Biochemist: Which surface of the target does the binder cover? The target is cysteine--tRNA ligase from Sphingomonadales, possibly just one domain, and the design is a 64-residue minibinder.

Target: MELRSEFLIPAISKTLKDVVLPALTDEQEVAQEQVNLAIGFLDIIAKQQPLQYAFDADELKRHQVFADELCSLLGLEGDHATIIAEAKKLSDQGTGSPEAVVATTRQLREVITEIAANGHARGDQELSKNVSSKMNDFARVQLARERAWVAPMGFETGADKLPSIEEQLK

Starting binder: MKRIYVWVDEDGRLMVRKIDISDGFLSMELYEVESPEEVEELDDLDDADGVYIAYDGEGFIINR

The two are predicted to dock like this:
Amino acid sequence: MELRSEFLIPAISKTLKDVVLPALTDEQEVAQEQVNLAIGFLDIIAKQQPLQYAFDADELKRHQVFADELCSLLGLEGDHATIIAEAKKLSDQGTGSPEAVVATTRQLREVITEIAANGHARGDQELSKNVSSKMNDFARVQLARERAWVAPMGFETGADKLPSIEEQLK
Amino acid sequence: MKRIYVWVDEDGRLMVRKIDISDGFLSMELYEVESPEEVEELDDLDDADGVYIAYDGEGFIINR
């Protein structure tokens, strides 16, 4: 199969840029904006699609490790043991389907939210501060990781200081 | 899908980026807000499929 996405996506982006966008008049501002955004997202996909599975697998590992850490902090090792063990097995094997990796990560995000809520509900201010500190540290990293995917859309101050997707993977 | 990102940039400004790809219409916004209270008052946080907020030790994760 030779009609590959690595050729199709740039070809579609170039058609939008060279044929469709110039055919629009200045009065068609919404259409111009929509075409420019479409070009931007296609250019992102063309560059970053080869990294998608490696990034998603790394996300699974990150969430599994963090869920374990929170459970250990709060004495909840048994409460989510099934999903966390399943996530660890999937991550360690490195052969999970793209769909399974993403779905398991999504489940872990829900688990992390539940664990944090449990920690905050105990009436222990020092514990709540520790949970908040760990959640904030995790969120700061996650935010930087997600921003790197959209940083090529431009105009963000300090975007060059974000670790690239490749740097985040090793 | 709608994603909302909130962070403090290198100049100390509290920044909001919104990406919305719902309903066959593309939208991207980037703007500064003056305070964390303005972030909590955003009326589309509940409608978002994911919100990543991290600023000066007060980050929140609302994910889907």
């Amino acid at each position: 199969m030779e009609l590959r996405s690595e050729f199709l996506i740039p070809a579609i982006s170039k058609t939008l840029k060279d044929v469709v966008l110039p055919a629009l008049t200045d009065e068609q501002e919404v259409a111009q904006e929509q075409v420019n955004l479409a070009i931007g997202f296609l250019d992102i996909i063309a560059k970053q699609q080869p990294l998608q599975y490696a990034f998603d697998a790394d996300e699974l590992k990150r969430h599994q490790v963090f869920a374990d850490e929170l459970c250990s902090l709060l004495g909840l090792e048994g409460d989510h043991a099934t999903i966390i063990a399943e996530a660890k097995k999937l991550s360690d094997q490195g052969t999970g389907s793209p769909e399974a990796v993403v779905a398991t990560t999504r489940q872990l995000r829900e688990v992390i939210t539940e664990i944090a809520a449990n920690g905050h509900a105990r009436g222990d201010q020092e514990l709540s501060k520790n949970v908040s500190s760990k959640m904030n540290d995790f969120a700061r990293v996650q935010l930087a990781r997600e921003r790197a995917w959209v940083a090529p859309m431009g105009f963000e101050t300090g975007a060059d200081k974000l670790p690239s997707i490749e740097e985040q993977l090793k | 899908m709608k994603r909302i990102y909130v962070w403090v940039d290198e100049d100390g400004r509290l920044m909001v980026r919104k990406i919305d790809i719902s309903d066959g219409f593309l939208s991207m916004e980037l703007y500064e807000v003056e305070s964390p209270e303005e972030v909590e008052e955003l009326d589309d946080l509940d409608d978002a499929d994911g919100v990543y907020i991290a600023y000066d030790g007060e980050g929140f994760i609302i994910n889907r």

Structural biologist: Its strands and loops lie across several target helices and an adjoining loop, where greasy residues such as F41, L143 and F155 mix with charged ones such as R109, E146 and E156. All structures and binding outcomes here are computed judgments of the interface, not measurements.

Biochemist: Calling the best design so far the parent, do the binder substitutions Y to L at position 5 and M to F at position 28 tighten or loosen the complex?

Structural biologist: They tighten the modelled complex and are kept. Leucine on strand 1 still rests against the target's L143 and E146, without tyrosine's hydrogen bond. On strand 3, phenylalanine adds V150 and F155 to methionine's partners, F41 and M153. Fuller hydrophobic packing may help, though neither substitution is isolated.

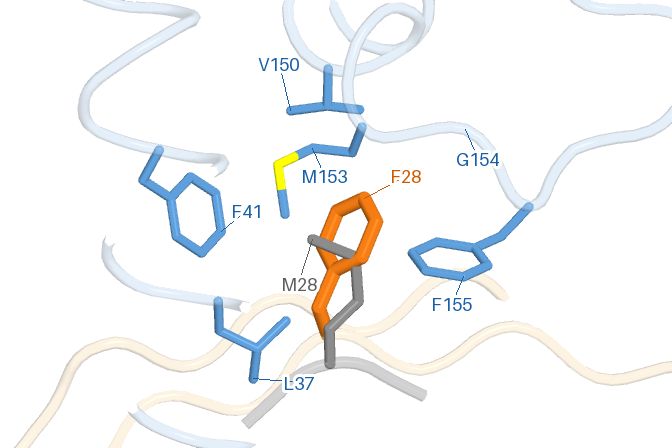
M to F at position 28 near target F41, V150, M153 and F155, with the old side chain gray, the new orange and target residues blue. Only one of the repeated predictions is pictured each time, with dashes for its possible hydrogen bonds; the description keeps to bonds found in a majority of the models.

Biochemist: With L to P at position 5, F to M at position 25 and Y to F at position 52, is binding tighter than the parent's?

Structural biologist: No, it is predicted to be far weaker, with no reliable placement to read contacts from. Proline lacks a backbone NH and could disrupt strand 1, but the blame may be shared.

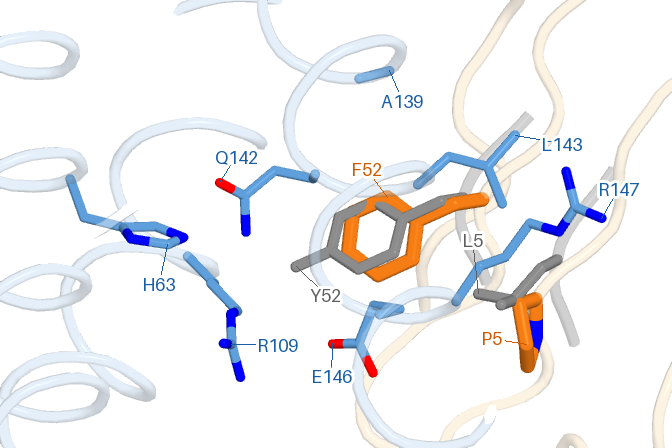
Y to F at position 52 and L to P at position 5, near target Q142, L143 and E146.

Biochemist: What comes of E to L at position 10, L to F at position 26 and Y to M at position 52?

Structural biologist: Predicted binding hardly changes, so the parent stays. Position 10 loses its salt bridge to the target's K161, and 52 its hydrogen bond to Q142. New packing, of 26 on F41 and 52 on A139, may compensate.

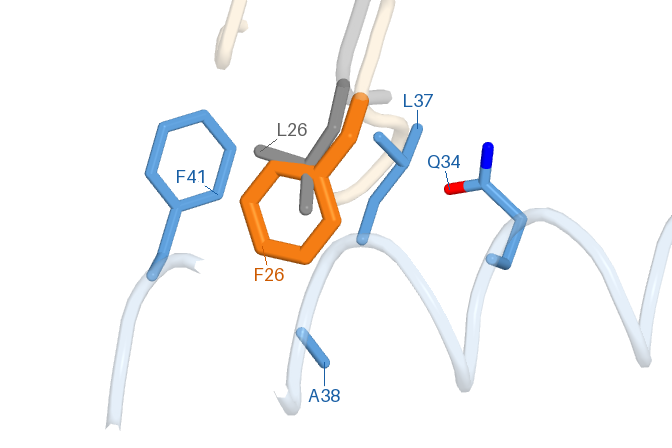
L to F at position 26, near target L37, A38 and F41.

Biochemist: Would R to N at position 17 with F to M at position 28 be preferred over the parent?

Structural biologist: Neither is computed to bind better, and the parent stands. The salt bridge from 17 to the target's E156 goes, and 28 keeps only F155. Binder I19, I21 and L26 settle against F41, perhaps making up the difference.

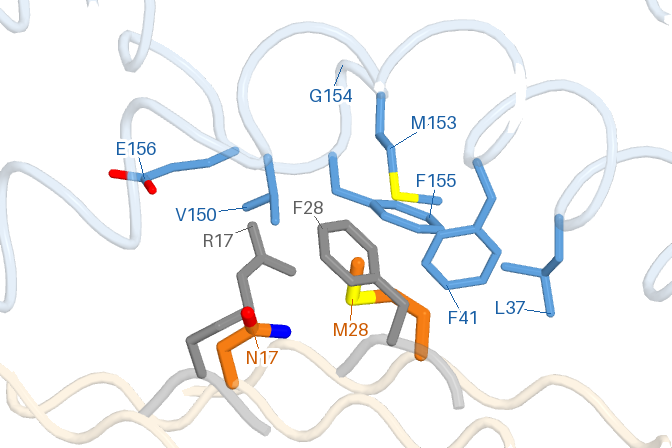
F to M at position 28 and R to N at position 17, near target F41, F155 and E156.

Biochemist: Does I to V at position 61 tighten or loosen the complex?

Structural biologist: Neither, in the model, so isoleucine stays. On strand 5 it contacts the target's M135 and F138, with a backbone hydrogen bond to T113. The smaller valine meets A139 instead, apparently an even trade.

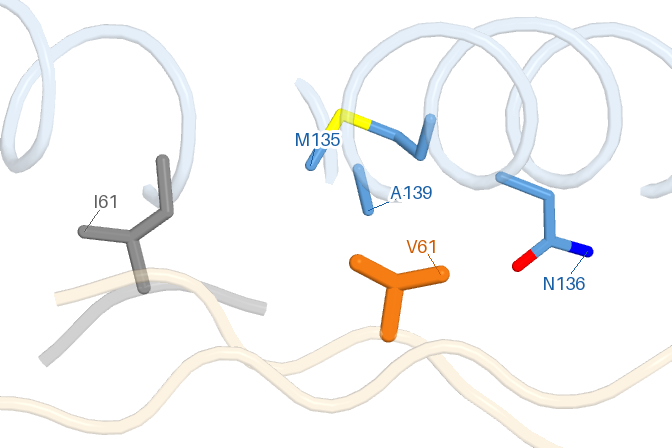
I to V at position 61, with the old binder laid onto the new pose, near target M135, N136 and A139.

Biochemist: Does a variant with F to Q at position 28 and Y to K at position 52 bind more tightly?

Structural biologist: No, much less tightly by prediction, and its position on the target is uncertain. Polar glutamine may suit the greasy patch poorly, and the target's R109 might repel lysine.

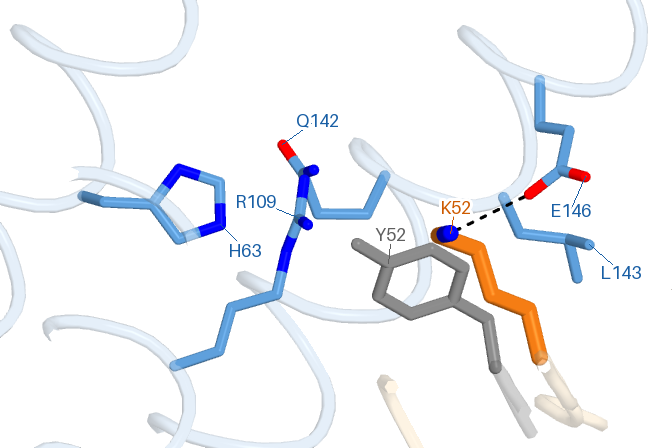
Y to K at position 52, near target R109, Q142 and E146.

Biochemist: Explain what L to A at position 26 does.

Structural biologist: It impairs predicted binding and is dropped. This loop residue keeps its backbone hydrogen bond to the target's Q34, but alanine no longer reaches L37 and A38. That lost packing is the likely cost.

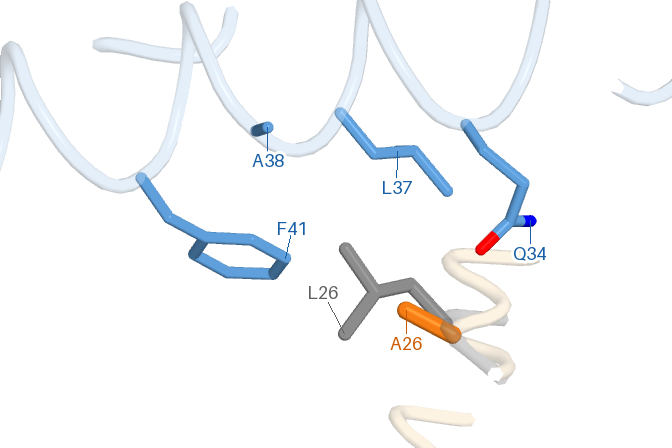
L to A at position 26, near target Q34, L37 and A38.

Biochemist: Would Y to D at position 52 be preferred?

Structural biologist: Yes, it is expected to bind better and becomes the parent. On strand 4, aspartate gives up tyrosine's hydrogen bond to the target's Q142, stays against L143 and forms a salt bridge with R109. That pairing seems to outweigh the nearby negative charge of E146.

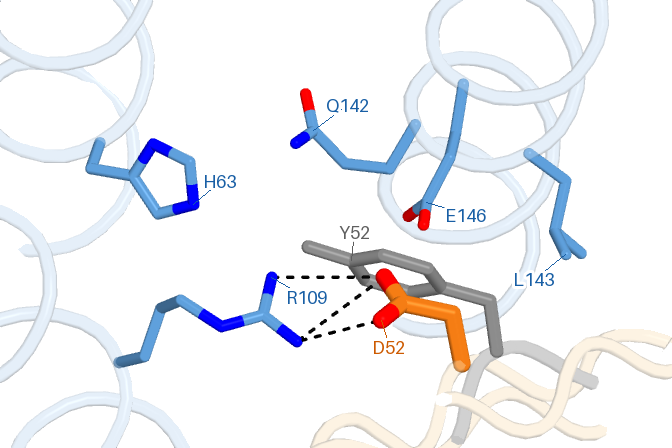
Y to D at position 52, near target R109, L143 and E146.

Biochemist: Do V to I at position 6 and L to D at position 30 tighten or loosen the complex?

Structural biologist: They loosen the modelled complex and are discarded. Position 6 only grazes the target either way. Leucine 30 lies against the target's E156, whereas aspartate makes no lasting contact, plausibly because like charges repel.

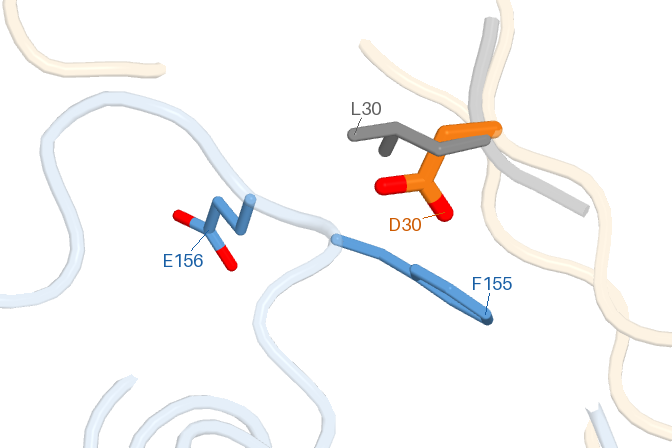
L to D at position 30, near target F155 and E156.

Biochemist: Is binding tighter with R to N at position 17 and F to T at position 25?

Structural biologist: No, the prediction is far weaker. Phenylalanine in the loop covers the target's V30 and Q34, while threonine just brushes Q34. The bridge from binder D52 to R109 also disappears. Asparagine 17 was tolerated in an earlier pairing, so I suspect position 25.

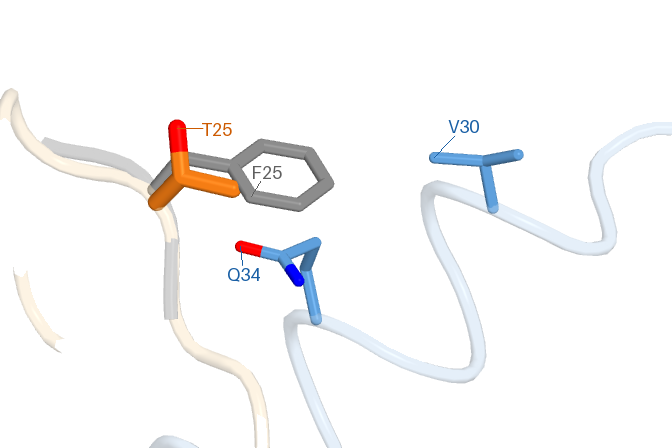
F to T at position 25, near target V30 and Q34.

Biochemist: What is the effect of F to Y at position 25, F to M at position 28 and I to V at position 61?

Structural biologist: Computed binding suffers badly. Tyrosine loses the target's V30, methionine retains only F155, and valine lets go of R109, I112, T113 and F138. The latter two substitutions were tolerated separately in an earlier parent, so either tyrosine or the accumulated losses could be responsible.

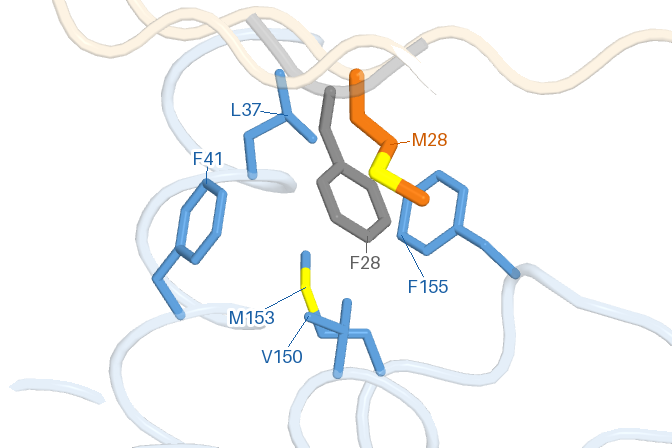
F to M at position 28, near target F41, V150, M153 and F155.

Biochemist: Would E to D at position 58 with G to T at position 59 be preferred?

Structural biologist: No, the parent is predicted to bind better. The shorter aspartate loses the hydrogen bond to the target's S132. Threonine gains contacts with M135 and N136, but the binder's links from D52 to R109 and I61 to T113 break, suggesting a shifted fit.

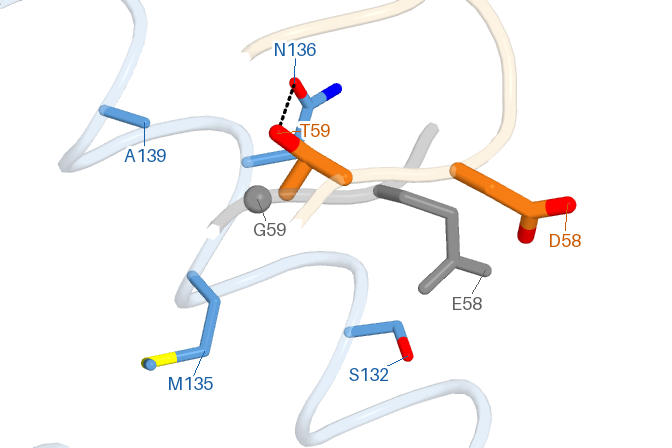
G to T at position 59 and E to D at position 58, near target S132, M135 and N136.

Biochemist: Do L to A at position 26 and I to L at position 61 tighten or loosen things?

Structural biologist: The modelled complex loosens, so the parent remains. Leucine 61 preserves isoleucine's contacts and adds the target's M135. Alanine loses Q34, L37 and A38, and neighbouring binder F25 comes off V30 and Q34. Alanine was costly alone, making it the likelier cause.

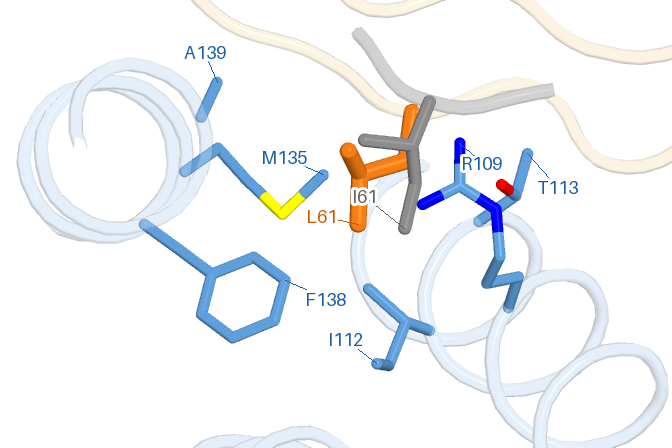
I to L at position 61, near target I112, M135 and F138.

Biochemist: Is binding tighter with R to M at position 17, L to I at position 26 and A to S at position 54?

Structural biologist: Yes, tighter by prediction, and all three carry forward. Where arginine skimmed the target's F155 and E156, methionine sits on hydrophobic V150. Isoleucine matches leucine's contacts, and serine adds a hydrogen bond to N136. The credit cannot be divided.

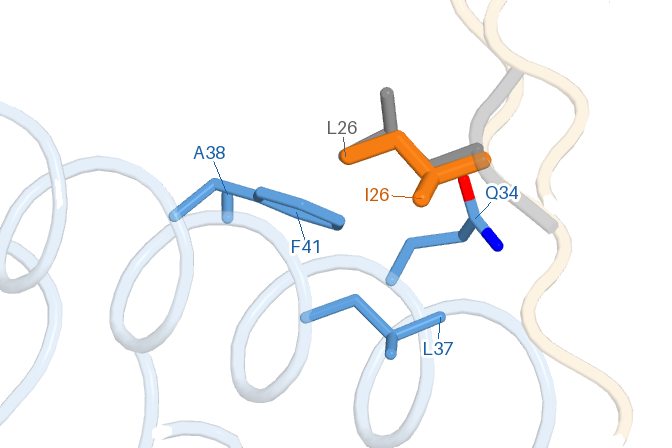
L to I at position 26, near target L37, A38 and F41.

Biochemist: Explain what I to L at position 26 and F to Y at position 60 do.

Structural biologist: They enhance predicted binding, giving a new parent. Position 26 keeps the same partners, and 60 still only grazes the target's A139, so their own contacts do not explain it. Elsewhere, binder I19 gains F41 and I61 gains A139.

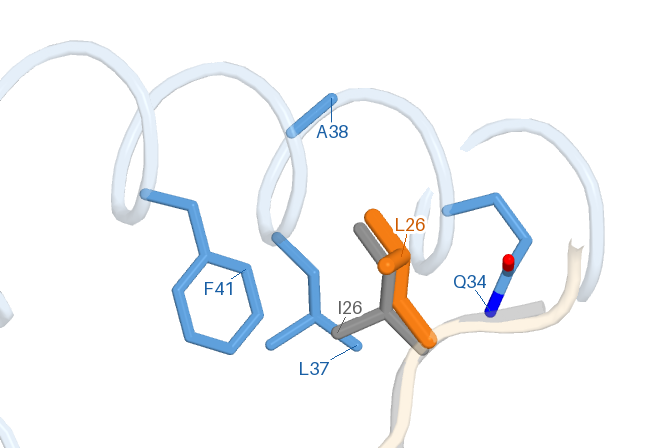
I to L at position 26, near target L37, A38 and F41.

Biochemist: Would I to L at position 53 with S to A at position 54 be preferred?

Structural biologist: No, they are computed to bind about equally, and the parent stays. Position 53 remains peripheral. Alanine still fits against the target's A139 and R140, so serine's hydrogen bond to N136 looks dispensable.

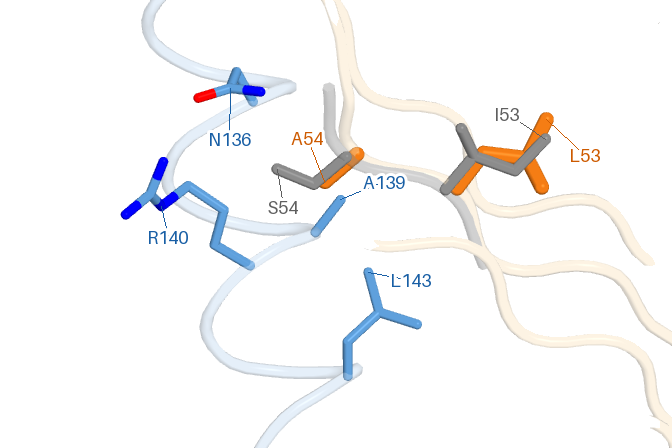
S to A at position 54 and I to L at position 53, near target N136, A139 and R140.

Biochemist: Do F to I at position 28, G to D at position 59 and Y to L at position 60 tighten or loosen the complex?

Structural biologist: They loosen it greatly in the model. Isoleucine trades the target's V150 for L37 and F41, while 59 and 60 lose their faint contacts. Binder I19 and F25 also shed packing, which suggests a wider disturbance with no single identifiable cause.

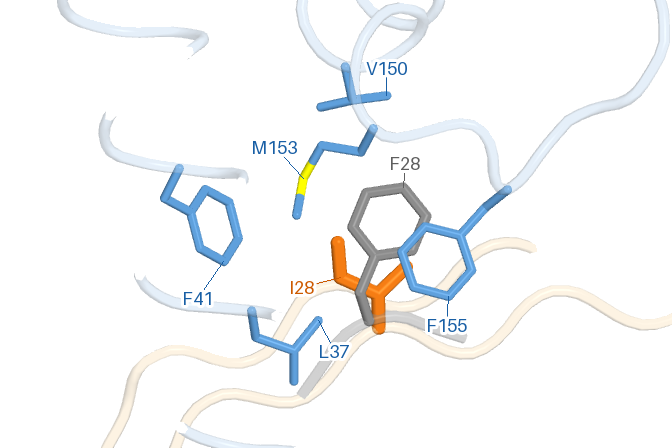
F to I at position 28, near target F41, V150 and F155.

Biochemist: Is binding tighter with D to E at position 52 and I to Q at position 62?

Structural biologist: No, it is predicted to be much weaker. Glutamate keeps the salt bridge to the target's R109 and adds Q142, and 62 scarcely meets the target either way. The contacts leave this loss unexplained.

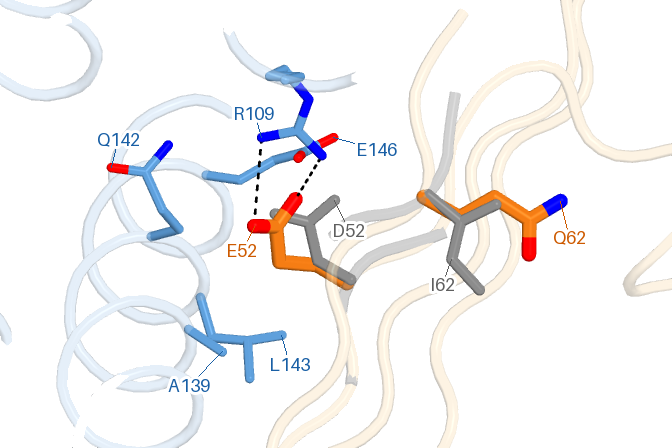
D to E at position 52 and I to Q at position 62, near target R109, Q142 and E146.

Biochemist: Which design is best overall?

Structural biologist: The parent from the step that introduces Y60, with a confidently modelled interface and far better predicted binding than the start: MKRILVWVDEDGRLMVMKIDISDGFLSFELYEVESPEEVEELDDLDDADGVDISYDGEGYIINR

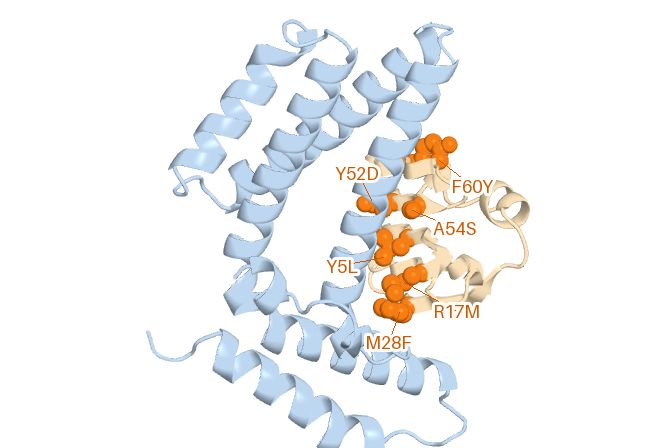
The whole final complex, target pale blue and binder pale orange, with side chains that differ from the start as orange spheres.

Biochemist: What does this target want from a binder?

Structural biologist: The predictions favor broad hydrophobic cover. Binder F25 and L26 lie along the target helix from V30 to F41, while M17, I19 and F28 cover the patch of F41, V150, M153 and F155. Binder L5 rests on L143, and I61 against I112 and F138. Among polar contacts, aspartate at 52 facing the target's R109 has the clearest support, as does leucine over alanine at 26 among the greasy ones.

They disfavor shrinking 26 to alanine. With less certainty, since these substitutions came in groups, they also disfavor replacing F25, proline at 5, glutamine at 28, aspartate at 30, lysine at 52 and replacing the glycine at 59.